A site built on β-strands poses a mixed chemical problem. A binder has to cover exposed hydrophobic side chains while accommodating the charges and backbone groups around them, which are costly to strip of water without offering a partner. The target here, a DUF2917 domain-containing protein from Chitinimonas taiwanensis, presented such a surface.

The target sequence: MQQSYRLSKESLLTLPTRAGSCIAVESGVIWFTAAGADIVLGRGHSYQLAQDEALLIQALADTHFSLRSEARTPNLPLRLANLFGRNKLLSH

The starting design, a helical minibinder of 67 residues: SRREEIAREAFRYMRIYRAAKEQKDEDPEAYEAAKERYELAVRRIEENGLSEEEVRRIVDRLMRERQ

In silico complex, binder last:
């Protein structure tokens, strides 16, 4: 599922997010802190979120960005299997 | 206080500027936006007469509160 957001320069948005969601900037520049790291994204850049959290997003310029969230299903084992599948080159 | 808010703003934009500077070659638009806002925050410190020692003390306290 994908949702689009528009923020004017200097505005703030609190945005609940889930692990695995991806923020992508179509225009402008945003800043937020995710998992203790400062993230600044400009046009054409994206960031995949590592954990569930409510982000406080600040626009540094008039910004259009999207949030792509996975459909809510209890499929954590499948997601872990994909990660472990990449890392299973050495296991079997 | 007003002085505390000015220092907090400068600390926030310093963090933003550092993060954007690390990616300057990959994301120059983000760098320029972050640089501009940081420079404005520093100018506000100077206009309100905050000393470097006062700003450092406030920033040190804010960093401890984030812990």
């Amino acid at each position: 599922m994908q949702q689009s957001y528009r923020l004017s320069k200097e505005s703030l948005l609190t945005l609940p997010t889930r692990a695995g969601s991806c923020i992508a900037v179509e225009s402008g520049v945003i800043w937020f802190t995710a998992a203790g790291a400062d993230i600044v994204l400009g046009r054409g850049h994206s960031y995949q979120l590592a954990q569930d959290e409510a982000l406080l997003i600040q626009a540094l310029a008039d910004t259009h960005f999207s949030l792509r969230s996975e459909a809510r299903t209890p499929n954590l084992p499948l997601r872990l299997a994909n990660l472990f599948g990449r890392n299973k080159l050495l296991s079997h | 206080s007003r002085r505390e808010e000015i220092a907090r703003e400068a600390f926030r934009y310093m963090r933003i500027y550092r993060a954007a500077k690390e990616q300057k070659d990959e994301d120059p638009e983000a760098y320029e936006a972050a640089k501009e806002r940081y420079e404005l925050a520093v100018r506000r410190i100077e206009e309100n007469g905050l000393s470097e020692e006062e700003v450092r003390r406030i920033v040190d306290r804010l960093m401890r509160e984030r812990q």

All structures and outcomes below were computed from models of the interface rather than measured.

At the start, the binder's first helix laid Arg12 against target Trp31, Ile16 against target Trp31 and Leu60, and Ala20 against target Val40. Binder Arg12 and Tyr13 hydrogen-bonded to target Gln58, while binder Arg15 and Ala19 met target Asp38. In the following loop, binder Asp27 hydrogen-bonded to the backbone of target Gly42 and rested against target His45. The second helix covered target Val29 and formed salt bridges to target Arg43 and Glu10.

The first design changed the binder by E29D+A33P+R37K, and the predicted outcome for binding was a decline. Binder Glu29 and Arg37 had formed the second helix's salt bridges, and Ala33 had sat on target Val29. The variant could not be placed reliably, so its contacts were unknown. Both charges were preserved, making proline a plausible culprit, since it lacks the backbone NH that a helix uses for hydrogen bonding.

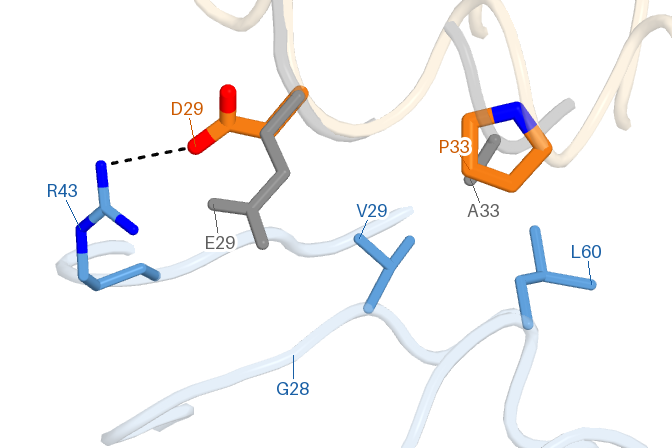
E29D+A33P near target Val29, Arg43 and Leu60, with old side chains in gray, new ones in orange and target residues in blue. Only one of the repeated predictions is pictured each time, with dashes for its possible hydrogen bonds; the discussion ignores those that don't recur across predictions.

Given I16F+Q23W+D27N, the starting design was predicted to bind far worse. No dependable model of the complex emerged. Binder Gln23 had only grazed target Val40, whereas Ile16 and Asp27 had been closely engaged. Phenylalanine may have been too bulky beside target Trp31, or neutral asparagine a poorer partner for the target backbone.

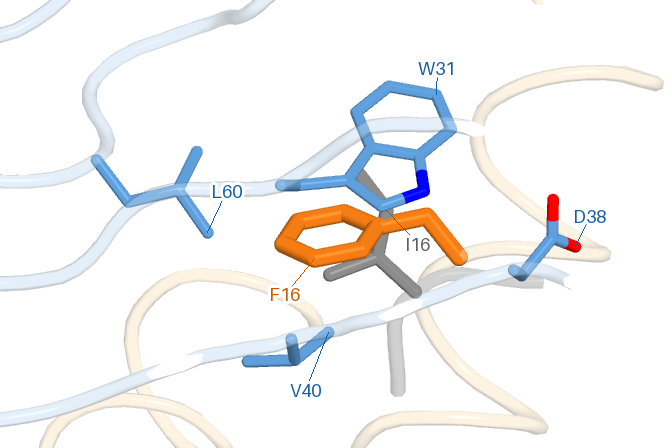
I16F beside target Trp31, Val40 and Leu60.

The computed call for R15K+D27L was a large loss, with no clear binding geometry. Binder Arg15 had combined a salt bridge to target Asp38 with a hydrogen bond to target Thr33. Lysine keeps the charge but lacks arginine's broad fan of hydrogen-bond donors, and a leucine side chain cannot replace binder Asp27's bond to target Gly42.

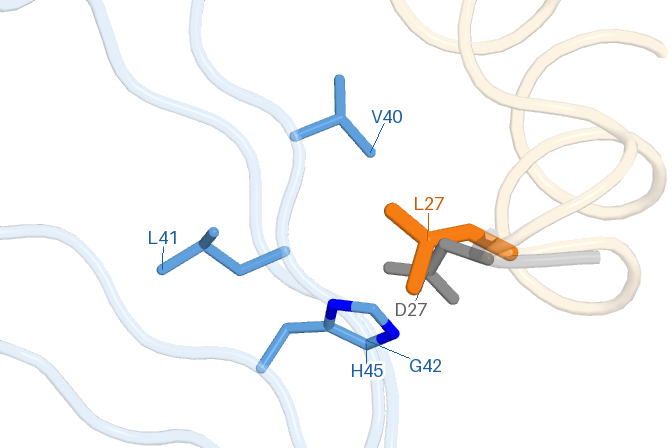
D27L near target Gly42 and His45.

Predicted binding by the Y13R+E29M variant trailed far behind the running best, still the starting design. Its placement was uncertain, but methionine removed the charge that had paired with target Arg43, and arginine replaced the tyrosine bonded to target Gln58. Either mutation could have contributed.

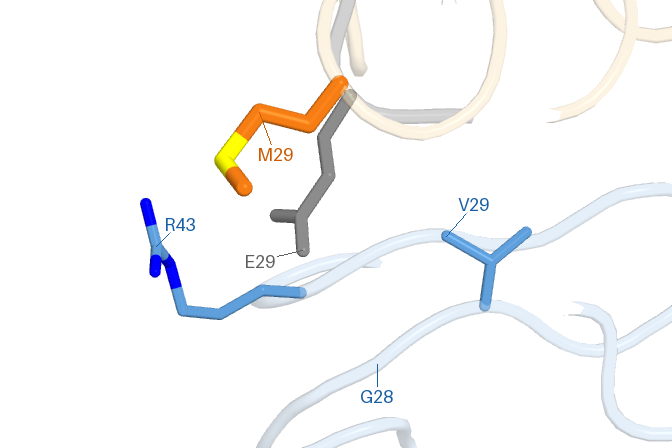
E29M laid onto the earlier design's pose, near target Val29 and Arg43.

Next came D27T+A30S, and the modelled outcome was a steep decline that left the binder without a reliable position. Threonine is uncharged and branches close to the backbone, so it may not have reached target Gly42 as aspartate did. Serine added a hydroxyl where binder Ala30 had lightly brushed target Val29 and Val40, which have nonpolar side chains.

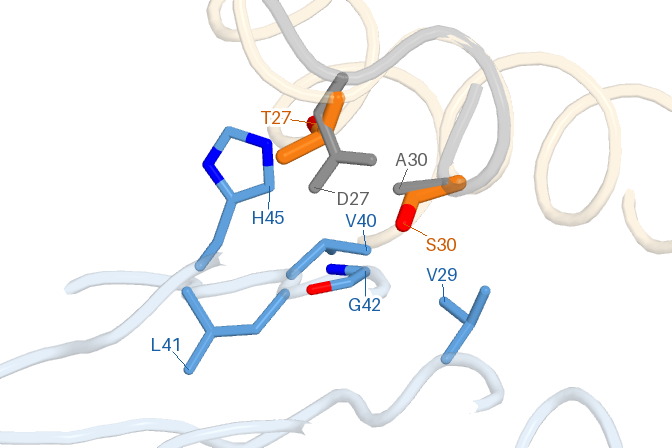
D27T+A30S laid onto the earlier design's pose, near target Val29, Val40 and Gly42.

With Y13I+A20L+A34D, the binder was expected to bind far worse, and its docking was unresolved. Isoleucine lacks the hydroxyl needed for tyrosine's bond to target Gln58. Leucine added bulk where alanine already met target Val40, and aspartate put a charge close to target Leu60. These possible costs could not be separated.

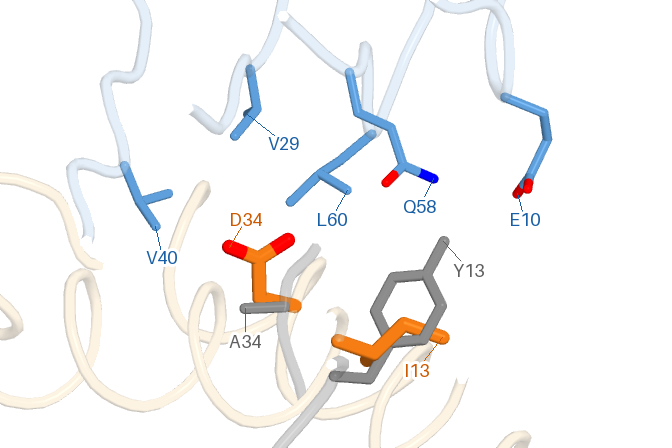
Y13I+A34D laid onto the earlier design's pose, near target Gln58 and Leu60.

For R12I+D27R, the prediction was a large loss of binding, with no trustworthy arrangement of the two proteins. Isoleucine could not reproduce binder Arg12's hydrogen bond to target Gln58. In the binder's loop, a short acceptor became a long, positive donor, probably a poor match for the backbone at target Gly42.

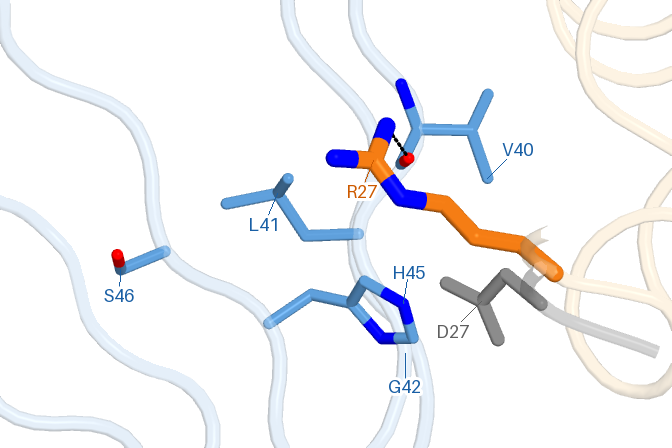
D27R near target Gly42, His45 and Ser46.

Predicted binding by the Q23R+R37S+D60A variant far surpassed that of the running best. Where binder Gln23 had only skimmed target Val40, the longer Arg23 hydrogen-bonded to its backbone, and binder Ala30 settled against the same valine. Binder Ser37 gave up the salt bridge to target Glu10 and just grazed target Leu60, while position 60, on the binder's third helix, made no lasting contact in either form. The new backbone bond was the most visible explanation, though it was not tested alone. All three mutations were carried forward.

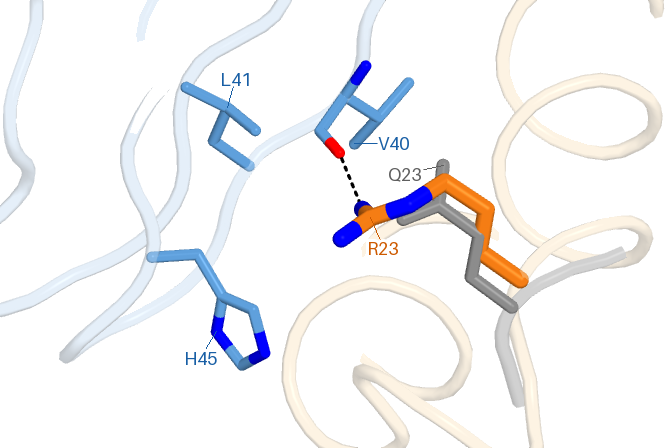
Q23R beside target Val40, Leu41 and His45.

The new running best then received R8V+N48H, and the computed outcome was an improvement. Neither position, on the first and second helices respectively, held a steady contact with the target before or after. A salt bridge appeared elsewhere, between binder Glu36 and target Lys9, but the contacts did not explain how the mutations helped. Both joined the running best.

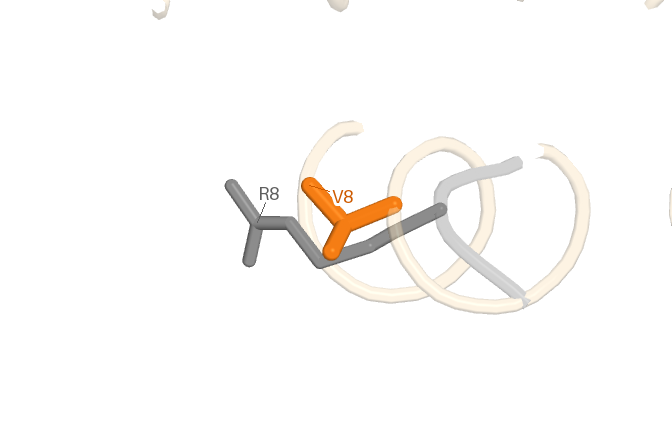
R8V, with no target residue close enough to be drawn.

Given A20S+E29R, the binder was predicted to bind far worse. Binder Ser20 still lay against target Val40, but binder Arg29 lost the salt bridge to target Arg43 and may have been repelled by it. Binder Ala30 shifted from target Val40 to Val29, and the links from binder Glu26 to target His45 and binder Glu36 to target Lys9 disappeared, suggesting a wider disturbance.

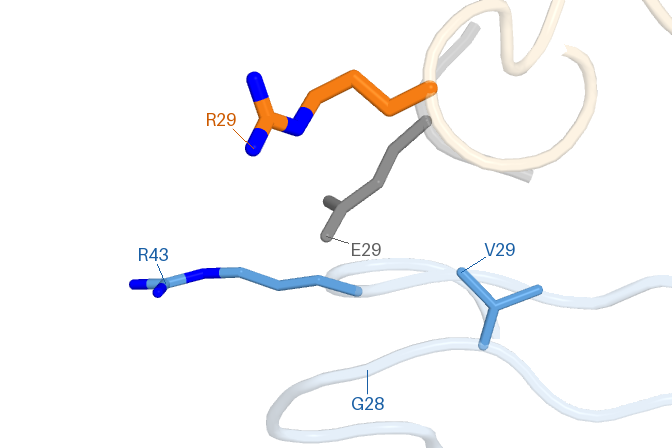
E29R near target Val29 and Arg43.

The modelled call for R12N+Y13L+E29H was a large loss, and the new contacts could not be read with confidence. The mutations replaced both binder residues that had bonded to target Gln58, shortened the side chain lying on target Trp31, and removed the negative charge facing target Arg43.

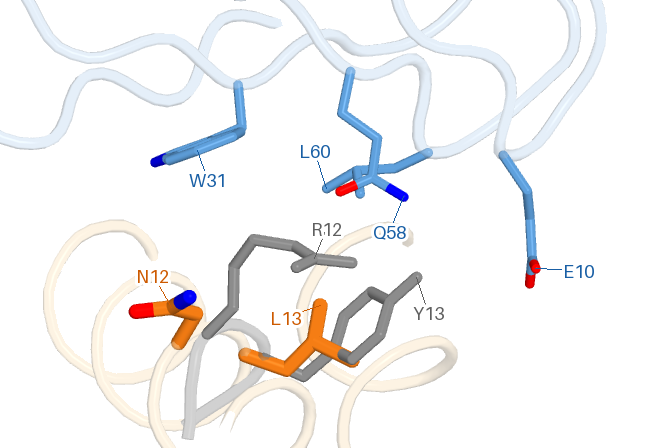
R12N+Y13L laid onto the earlier design's pose, near target Trp31 and Gln58.

Predicted binding by the R2E+E29D+K35L variant resembled that of the running best, which was retained. Binder positions 2 and 35 had no persistent target contact. The shorter Asp29 lost the salt bridge and only brushed target Arg43, while binder Ala33 gained contact with target Leu60. The bridge therefore seemed dispensable here, hinting that the earlier A20S+E29R result involved more than its removal.

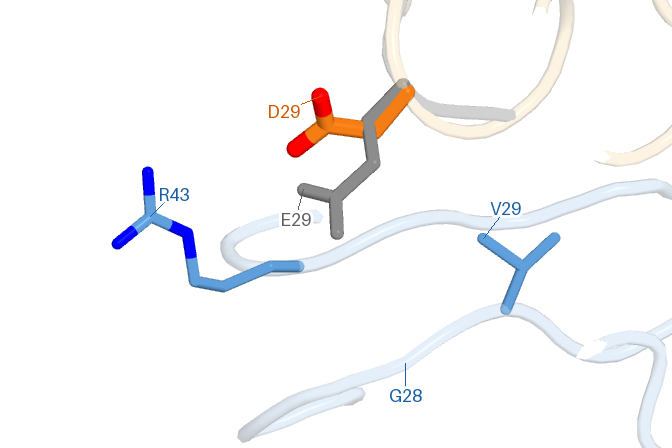
E29D near target Val29 and Arg43.

Another design introduced R12A+D27V, and the computed outcome was a sharp decline with no settled binding mode. Alanine dropped most of the side chain that had lain on target Trp31 and reached target Gln58. Valine offered no side-chain acceptor for the backbone of target Gly42.

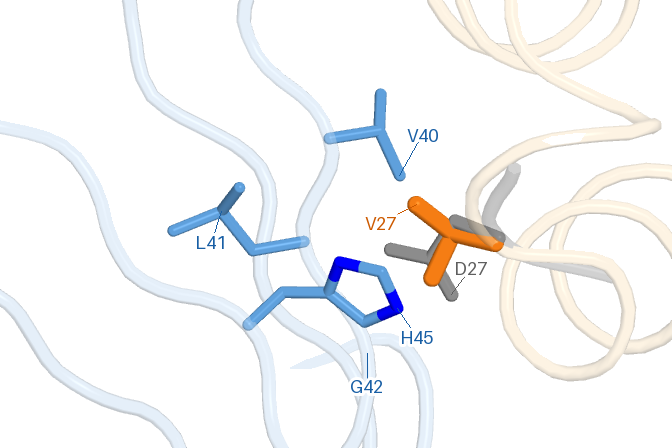
D27V laid onto the earlier design's pose, near target Gly42 and His45.

With I16S+D27N, the binder was expected to bind far worse. Binder Ser16 still touched target Trp31 but no longer reached Leu60. Binder Asn27 stayed against target His45 but lost the bond to Gly42, despite having nearly aspartate's shape. The contacts of binder Arg23 and Ala30 with target Val40 also vanished, as did that of binder Ala19 with target Asp38. One or both original residues probably helped hold these neighbors in place.

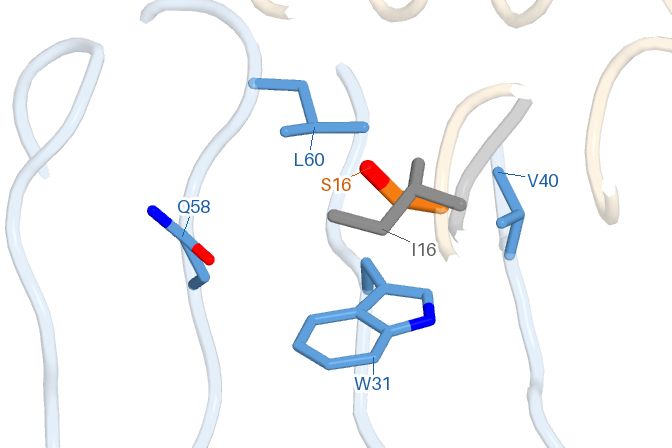
I16S beside target Trp31 and Leu60.

The predicted call for A19P+A33G was a large loss, with the binder's placement in doubt. These alanines had rested on target Asp38 and Val29, respectively. Proline tends to kink a helix and glycine to loosen one, so the mutations may have harmed the fold as well as the contacts.

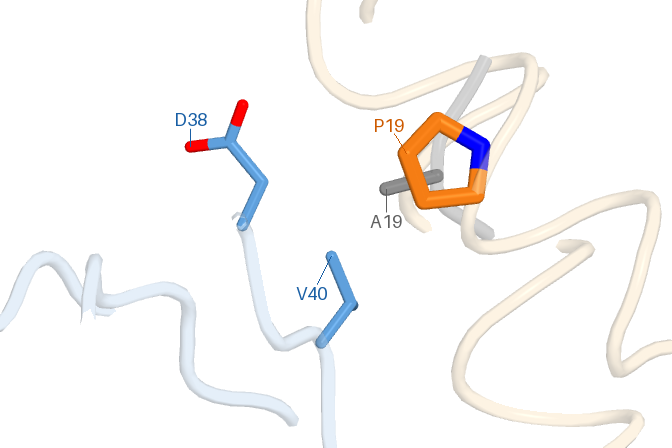
A19P near target Asp38 and Val40.

Modelled binding by the A30Q+A33V variant fell far short of the running best, and no convincing complex was found. Binder Ala30 had fitted against target Val40 and Leu41, and binder Ala33 against target Val29. Where a methyl group already spans the gap, larger side chains would plausibly push the helix away.

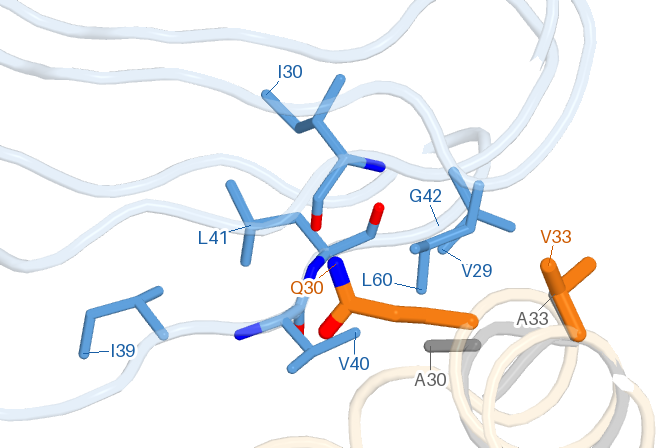
A30Q+A33V laid onto the earlier design's pose, near target Val29, Val40 and Leu41.

The best design overall carried R8V+Q23R+R37S+N48H+D60A. It had a confidently modelled interface and was predicted to bind far better than the start.

Its sequence: SRREEIAVEAFRYMRIYRAAKERKDEDPEAYEAAKESYELAVRRIEEHGLSEEEVRRIVARLMRERQ

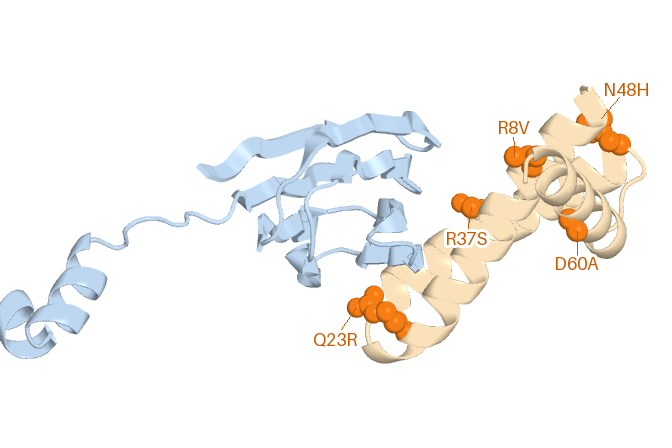
The final complex, with the target in pale blue, the binder in pale orange and side chains that differ from the start as orange spheres.

For this target, the predictions favored a close hydrophobic fit: a medium-sized nonpolar side chain, binder Ile16, on target Trp31 and Leu60, with small, helix-friendly alanines at binder positions 19, 20, 30 and 33. They also favored side chains able to bond to the target's backbone, namely the long binder Arg23 at target Val40 and the short, acidic binder Asp27 at target Gly42. Around these, binder Arg12 and Tyr13 engaged target Gln58, binder Arg15 paired with target Asp38, and binder Glu29 and Glu36 paired with target Arg43 and Lys9.

Some salt bridges looked negotiable, since the one to target Glu10 was lost in an improved design and aspartate was tolerated at binder position 29. Every design that replaced binder Asp27, by contrast, was predicted to bind far worse. Because mutations always came in groups, rules for single positions remain inferences. With that caveat, the predictions favored keeping binder Arg12, Tyr13, Ile16 and Asp27, and avoiding a positive charge opposite target Arg43, extra bulk at the close-fitting alanines, and proline or glycine in the contacting helices.